Engineer: The target is a DUF447 domain-containing protein from Desulfurococcus, possibly just one domain of it, and the binder is a 75-residue minibinder.

Target sequence: MALIKEGVVYEAIVTLLAGSEPYATPVGFWRLGDEVLIKLYKGSRTHSLLKTVENPVLNVTRDPFLFYRTAFKSESNGLTREDFIIDEEKGVAYLRNAEAYILLKLIGVVEYEHYGLFKYGILEAREGAVRCVEPYTRCYSSLIEMIVYATKVKAWRDLAGEELEAALRSIEDSFRVVSKTCRSRDYLVLAENIRRLVENWLRR

Starting binder sequence: MKTFYIDVSGANIFEKFKELAEEGKKSDNKKEIIDAIIFLALAAAILPEGKDKEKIIKKAAKLAKGLIDKLKEDQ

Computed backbone of the complex, before any changes:
Amino acid sequence: MALIKEGVVYEAIVTLLAGSEPYATPVGFWRLGDEVLIKLYKGSRTHSLLKTVENPVLNVTRDPFLFYRTAFKSESNGLTREDFIIDEEKGVAYLRNAEAYILLKLIGVVEYEHYGLFKYGILEAREGAVRCVEPYTRCYSSLIEMIVYATKVKAWRDLAGEELEAALRSIEDSFRVVSKTCRSRDYLVLAENIRRLVENWLRR
Amino acid sequence: MKTFYIDVSGANIFEKFKELAEEGKKSDNKKEIIDAIIFLALAAAILPEGKDKEKIIKKAAKLAKGLIDKLKEDQ
């Protein structure tokens, strides 16, 4: 699985076929060995649907409009049946314009108080119409945001003001995202080091 | 193939772990026994940090050893 690596939470759009109706929504997922885990909150429609669907698909895309339309279906134009490629015989749905596809097979579900972990084997991974790339992860982007704002804090630490305060808030917000999406120790250590640098600069 | 299911919320967590292990032991398929071992580990890992988690990990490890022993017998 050269497409995805361990140590991060990726973002993709999961598709499924519930009866004859396609469904799509953004999910976070991560690799564990040769398998995939998806965390789904109890009470969500996605959690309920995926308990009954054996072969969902992770659709790799960097298109923020696809994420928006699948996340906020009533607030956007949503998706129509024409946005999917449906194989009713196999019970599988794909997004027509995804960059890559990962066809899954449900192995099991561990339920805990507020969420379940859905564990999947990979049946097939293939490239779509566009060049295959690693799925988007907020781990990398949030670390870069922390670094960028930290450089601004270093430059502005003696000049206190609204821009310094905004940079500090952005670092804290980005750290929360790192804590949720970076599952590798090396990334978390990097994030803590950035926070320590900022704290040290401000004490002076 | 068998789909494993476990709910570790609420009470009776140890009994639920035992049930999962027994389900794995009933299998004639080595892949399913291995899946049960891995699922015990995942179920133990999902629990919040605390001293009760250490007890649950020890119990899960003991049950997993039973499944490993079954794998060896079926060689």

Where do they meet?

Analyst: Mainly along the target strand from K105 to E111 and the loop residues Y112 and E113, with E35, L37, K42, K51, L117 and K119 around them. All structures here are modeled, and every verdict on binding is a prediction drawn from them, not a measurement.

Binder F4, I6 and V8 pair with that strand through backbone hydrogen bonds to target I107, V109 and E111. The binder's second helix lays F39, L42 and I46 over a hydrophobic patch around target V110. Each design is compared with the parent, meaning the best so far.

Engineer: What does K18->E do in the binder's first helix?

Analyst: It ranks worse, so the parent stays. K18 has no consistent contact with the target, yet with glutamate the binder cannot be placed reliably. Reversing the charge might disturb the binder's own helices, but the contacts don't explain the result.

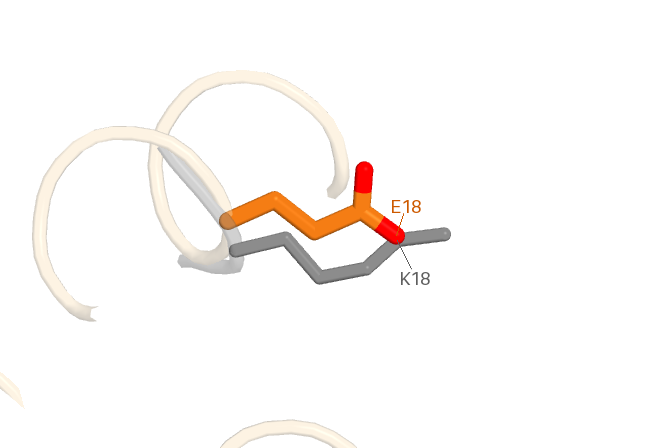
Binder K18->E, with the old side chain gray and the new one orange; target residues, blue in close-ups, are too distant to appear here. In every panel, a dashed line is a polar contact in that particular model; the text goes by what most predictions agree on, which may be fewer bonds.

Engineer: And I38->S, in the second helix?

Analyst: This design ranks better and becomes the parent. The isoleucine only grazes target K119, and serine brushes both E35 and K119. A small polar group may suit those charged neighbors better than a hydrophobic one. Elsewhere, binder F39 loses its packing against target K119, and binder L47 against target Y112.

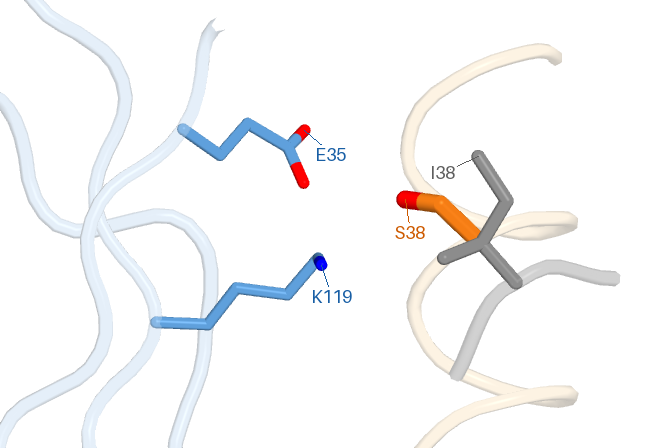
Binder I38->S beside target E35 and K119.

Engineer: How does A43->V fare, farther along that helix?

Analyst: It underperforms badly in silico and is dropped. The alanine's methyl group rests on target V110, whereas the valine design has no dependable pose. I infer that the space is too tight for a branched side chain.

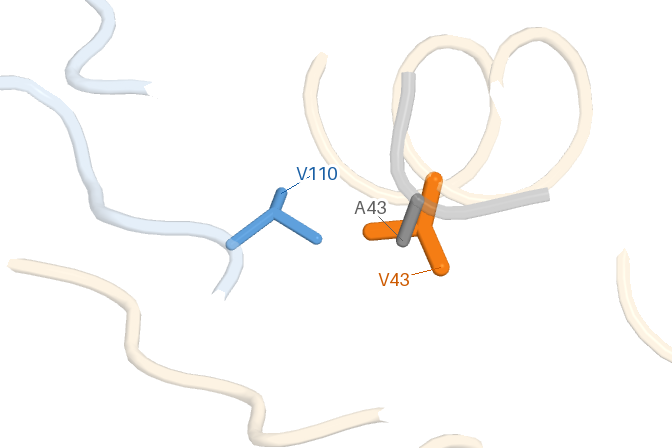
Binder A43->V with target V110.

Engineer: What about K2->Y, near the binder's N-terminus?

Analyst: It is predicted to diminish binding sharply, so lysine stays. K2 makes only glancing contact with target I107, and with tyrosine the complex becomes uncertain. A flexible, charged side chain gives way to a bulky ring, but so faint a contact doesn't account for so large an effect.

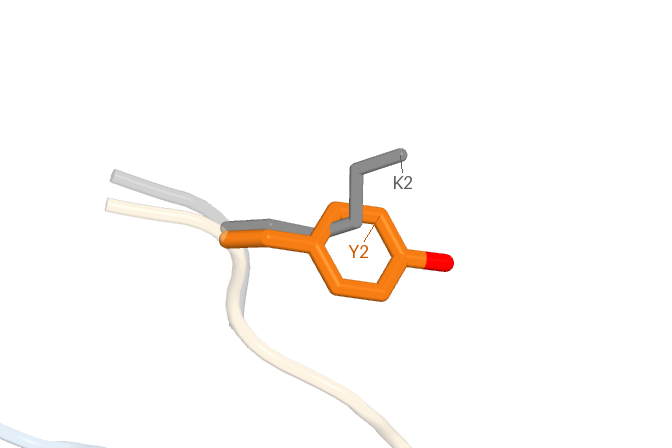
Binder K2->Y, with no target residue near enough to draw.

Engineer: Suppose the design carries S9->H + D35->E + S38->N.

Analyst: It ranks far worse and is set aside. In the parent, binder S9 lies against target Y112 and E113. Binder D35 touches target I107 and sits near the like-charged target E35, while binder S38 skims target E35 and K119. All three replacements are larger, and glutamate keeps the charge repulsion. Crowding could explain why no convincing pose remains, but no single mutation can be blamed.

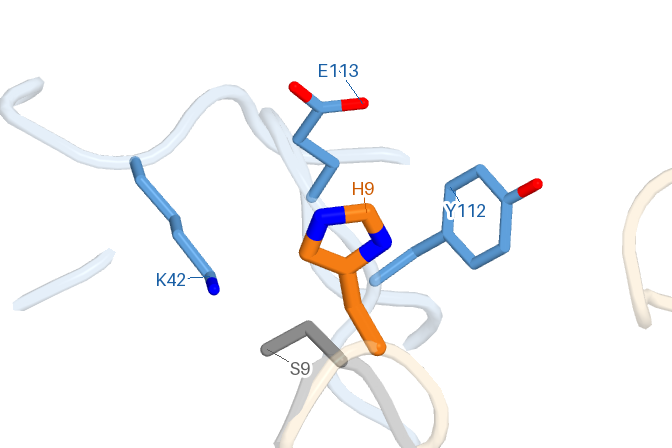
Binder S9->H with target K42, Y112 and E113.

Engineer: What happens with M1->Q + D35->S + A43->V?

Analyst: Predicted binding diminishes greatly, and the parent stands. Binder M1 normally leans on target K105, D35 on target I107, and A43 on target V110; the new contacts are too uncertain to read. Serine would remove the repulsion from target E35, but A43->V is already very damaging alone and could mask any benefit.

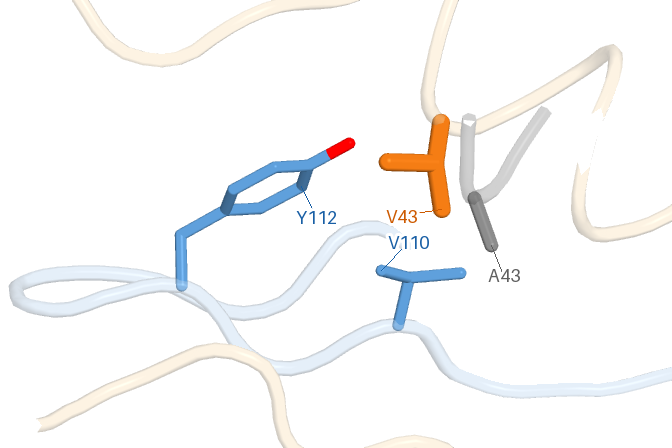
Binder A43->V with target V110 and Y112.

Engineer: And F4->Q + S38->I + L63->F?

Analyst: That ranks far worse too, with no settled placement, and none of it is kept. Binder F4 hydrogen-bonds to target I107 and V109 through its backbone. Glutamine could do the same, though it may support the strand less well. S38->I undoes the earlier gain, and L63->F adds bulk in the third helix, off the interface. Their effects can't be separated.

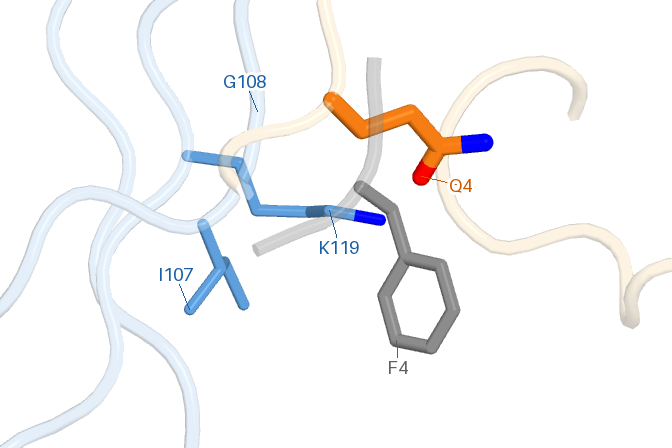
Binder F4->Q with target I107, G108 and K119.

Engineer: What does V8->W do, just past the binder's strand?

Analyst: It underperforms the parent by a wide margin in silico, so valine remains. V8 makes a backbone hydrogen bond with target E111 and nestles against Y112. With tryptophan there is no trustworthy pose, perhaps because the large indole cannot fit where the strand pairing ends.

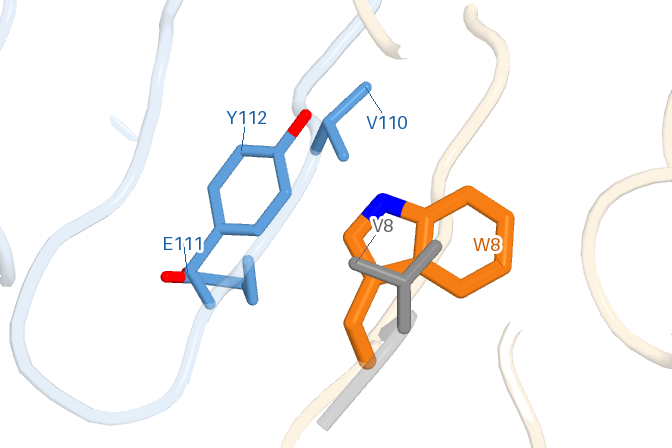
Binder V8->W with target V110, E111 and Y112.

Engineer: How about M1->Q by itself?

Analyst: It ranks about the same, and the parent keeps methionine. Both side chains lie against target K105, so that contact seems not to need a hydrophobic residue. This also suggests M1->Q is not the main problem in the earlier triple.

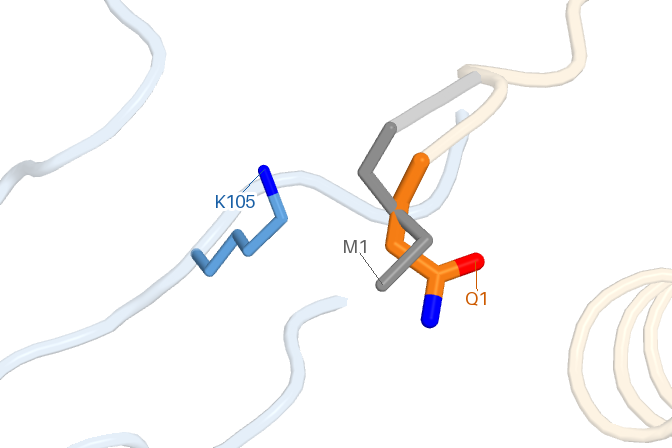
Binder M1->Q next to target K105.

Engineer: What comes of F39->L, in the second helix?

Analyst: It is predicted to boost binding greatly, and this design is the new parent. Phenylalanine covers target G108, V109 and V110; leucine keeps those contacts and adds K119. Binder Y5 also gains a hydrogen bond to the backbone of target K51, while losing its packing on target E111. The smaller, still hydrophobic leucine may let the helix and strand settle more comfortably against the target.

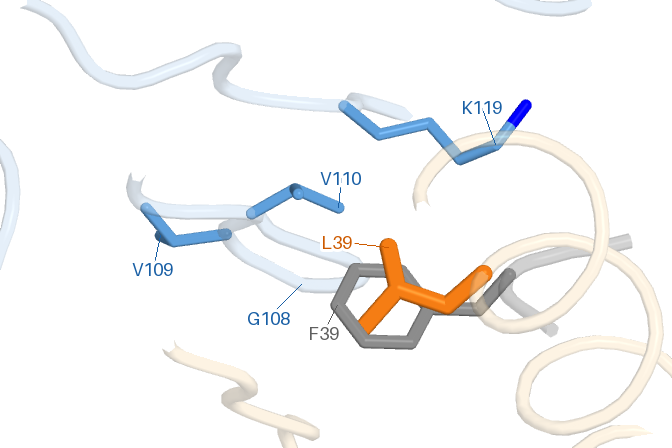
Binder F39->L with target G108, V109, V110 and K119.

Engineer: From there, what about F4->Y + L39->R + L42->M?

Analyst: The design ranks far worse and is discarded. In the parent, F4 pairs with the target strand, L39 covers target G108 through V110 plus K119, and L42 sits among target L37, V110, L117 and K119. The variant has no reliable arrangement. Arginine would put a positive charge on a hydrophobic patch beside a lysine, a plausible cause, although the other mutations may contribute.

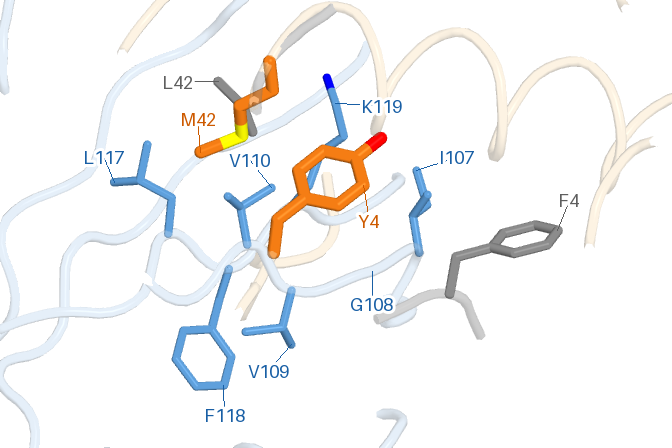
Binder L42->M and F4->Y, laid onto the parent's pose, with target residues including I107, V110, L117 and K119.

Engineer: And F4->H + I6->L + L39->R?

Analyst: In silico it underperforms heavily, leaving the parent in place. Binder F4 and I6 supply backbone pairing, and I6 joins L39 against target V110. None of this can be placed with confidence in the variant. Arginine is again a suspect, but histidine is more polar than phenylalanine, and leucine lacks the beta branching that favors strands.

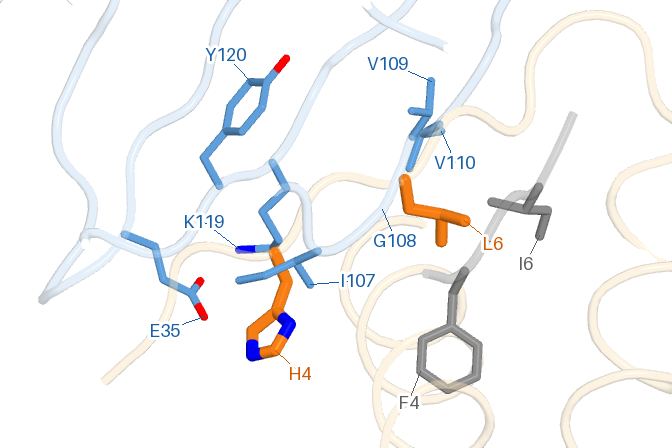
Binder I6->L and F4->H, laid onto the parent's pose, with target residues including I107, G108, V109 and V110.

Engineer: What does E73->K do in the third helix?

Analyst: Predicted binding is essentially unchanged, and the mutation isn't carried forward. Neither side chain keeps contact with the target, which probably explains why the charge reversal is tolerated.

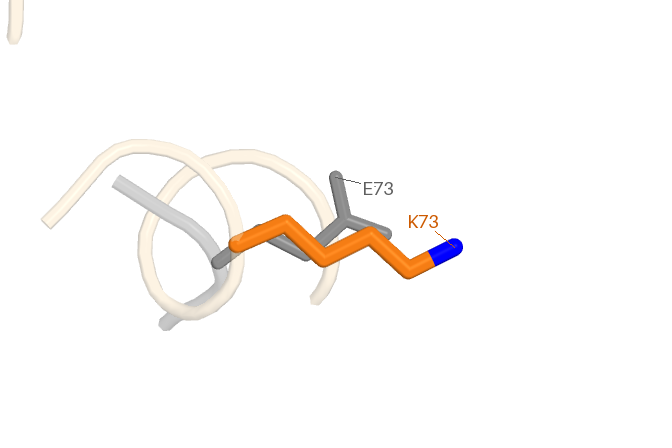
Binder E73->K, with no target residue within drawing range.

Engineer: And K25->L, in the first helix?

Analyst: It ranks level with the parent, which is retained. Neither residue engages the target steadily, though contacts shift elsewhere. Binder V8 picks up target V110, and binder I46 trades its packing on target V110 and L117 for a backbone hydrogen bond to Y112, with no net advantage.

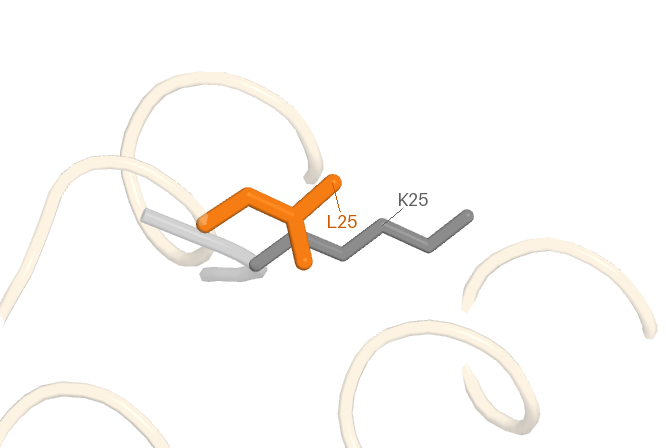
Binder K25->L, with no target residue close enough to show.

Engineer: How does I46->G + I56->K + I68->V compare?

Analyst: It outperforms the parent in silico, and all three mutations are kept. Binder I46, in the second helix, rests on target V110, Y112 and L117, while glycine scarcely reaches Y112. The backbone of binder L42 gains a hydrogen bond to target Y112, and binder P48 loses its contact with that tyrosine. Removing the side chain may make room for the new bond. Positions 56 and 68, in the third helix, have no lasting target contact before or after, but they could affect the fold, so the credit belongs to the set.

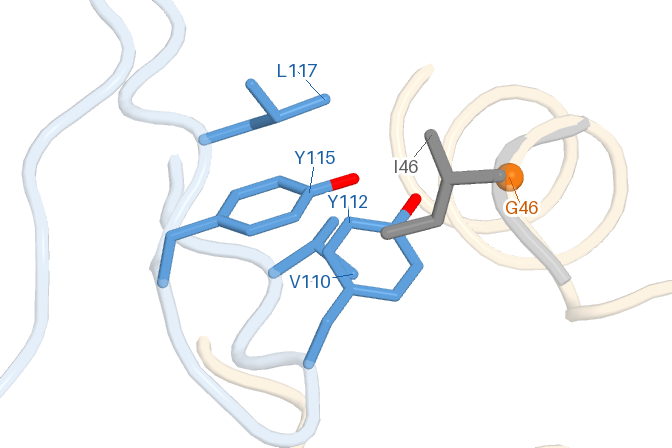
Binder I46->G with target V110, Y112, Y115 and L117.

Engineer: What about F4->Y + L39->I + A43->L?

Analyst: It ranks far worse and is not adopted. The parent's F4 pairs with target I107 and V109, and its L39 and A43 both meet target V110; the variant's placement is unclear. Leucine at 43 fits the crowding suspected with valine, but the added hydroxyl at 4 and the shifted branching at 39 could matter as well.

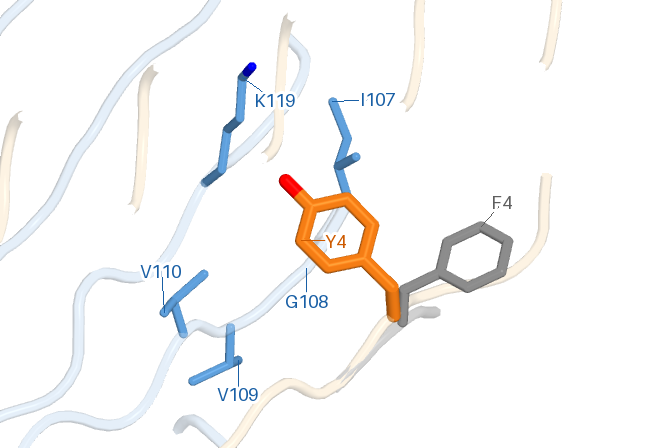
Binder F4->Y with target I107, G108, V109, V110 and K119.

Engineer: Which design is best overall?

Analyst: The one carrying I38->S + F39->L + I46->G + I56->K + I68->V. It ranks far better than the start, and its interface is predicted with confidence.

Final binder sequence: MKTFYIDVSGANIFEKFKELAEEGKKSDNKKEIIDAISLLALAAAGLPEGKDKEKKIKKAAKLAKGLVDKLKEDQ

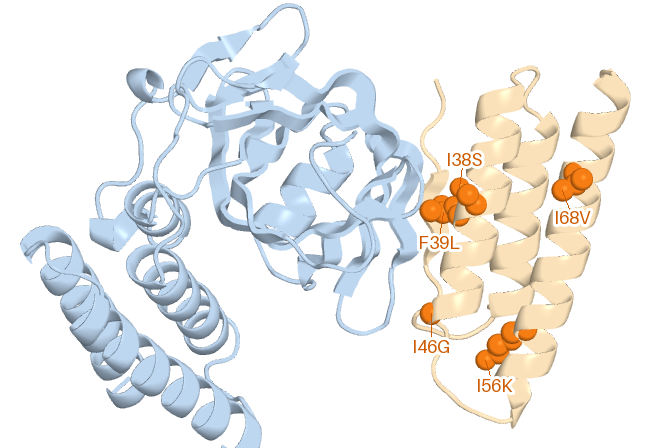
The whole final complex, with the target pale blue, the binder pale orange and the side chains that differ from the start as orange spheres.

Engineer: So what does this target want from a binder?

Analyst: The predictions favor a paired strand backed by a closely fitted helix. Binder F4, I6 and V8 carry the backbone bonds to target I107, V109 and E111, and their hydrophobic, strand-friendly side chains appear worth keeping. Binder T3 and Y5 add hydrogen bonds to the backbones of target L106 and K51.

On the binder's helix, they favor modest hydrophobic side chains around target V110: leucine at 39, the clearest single gain, with leucine retained at 42 and alanine at 43. Small, polar serine suits 38, near target E35 and K119. Glycine at 46 is favored too, though only shown together with K56 and V68.

They argue against more bulk at binder positions 8 and 43, and against K2->Y and K18->E for reasons the contacts leave open. Arginine at 39 and replacements of F4 also look risky, although that evidence comes only from combined mutations.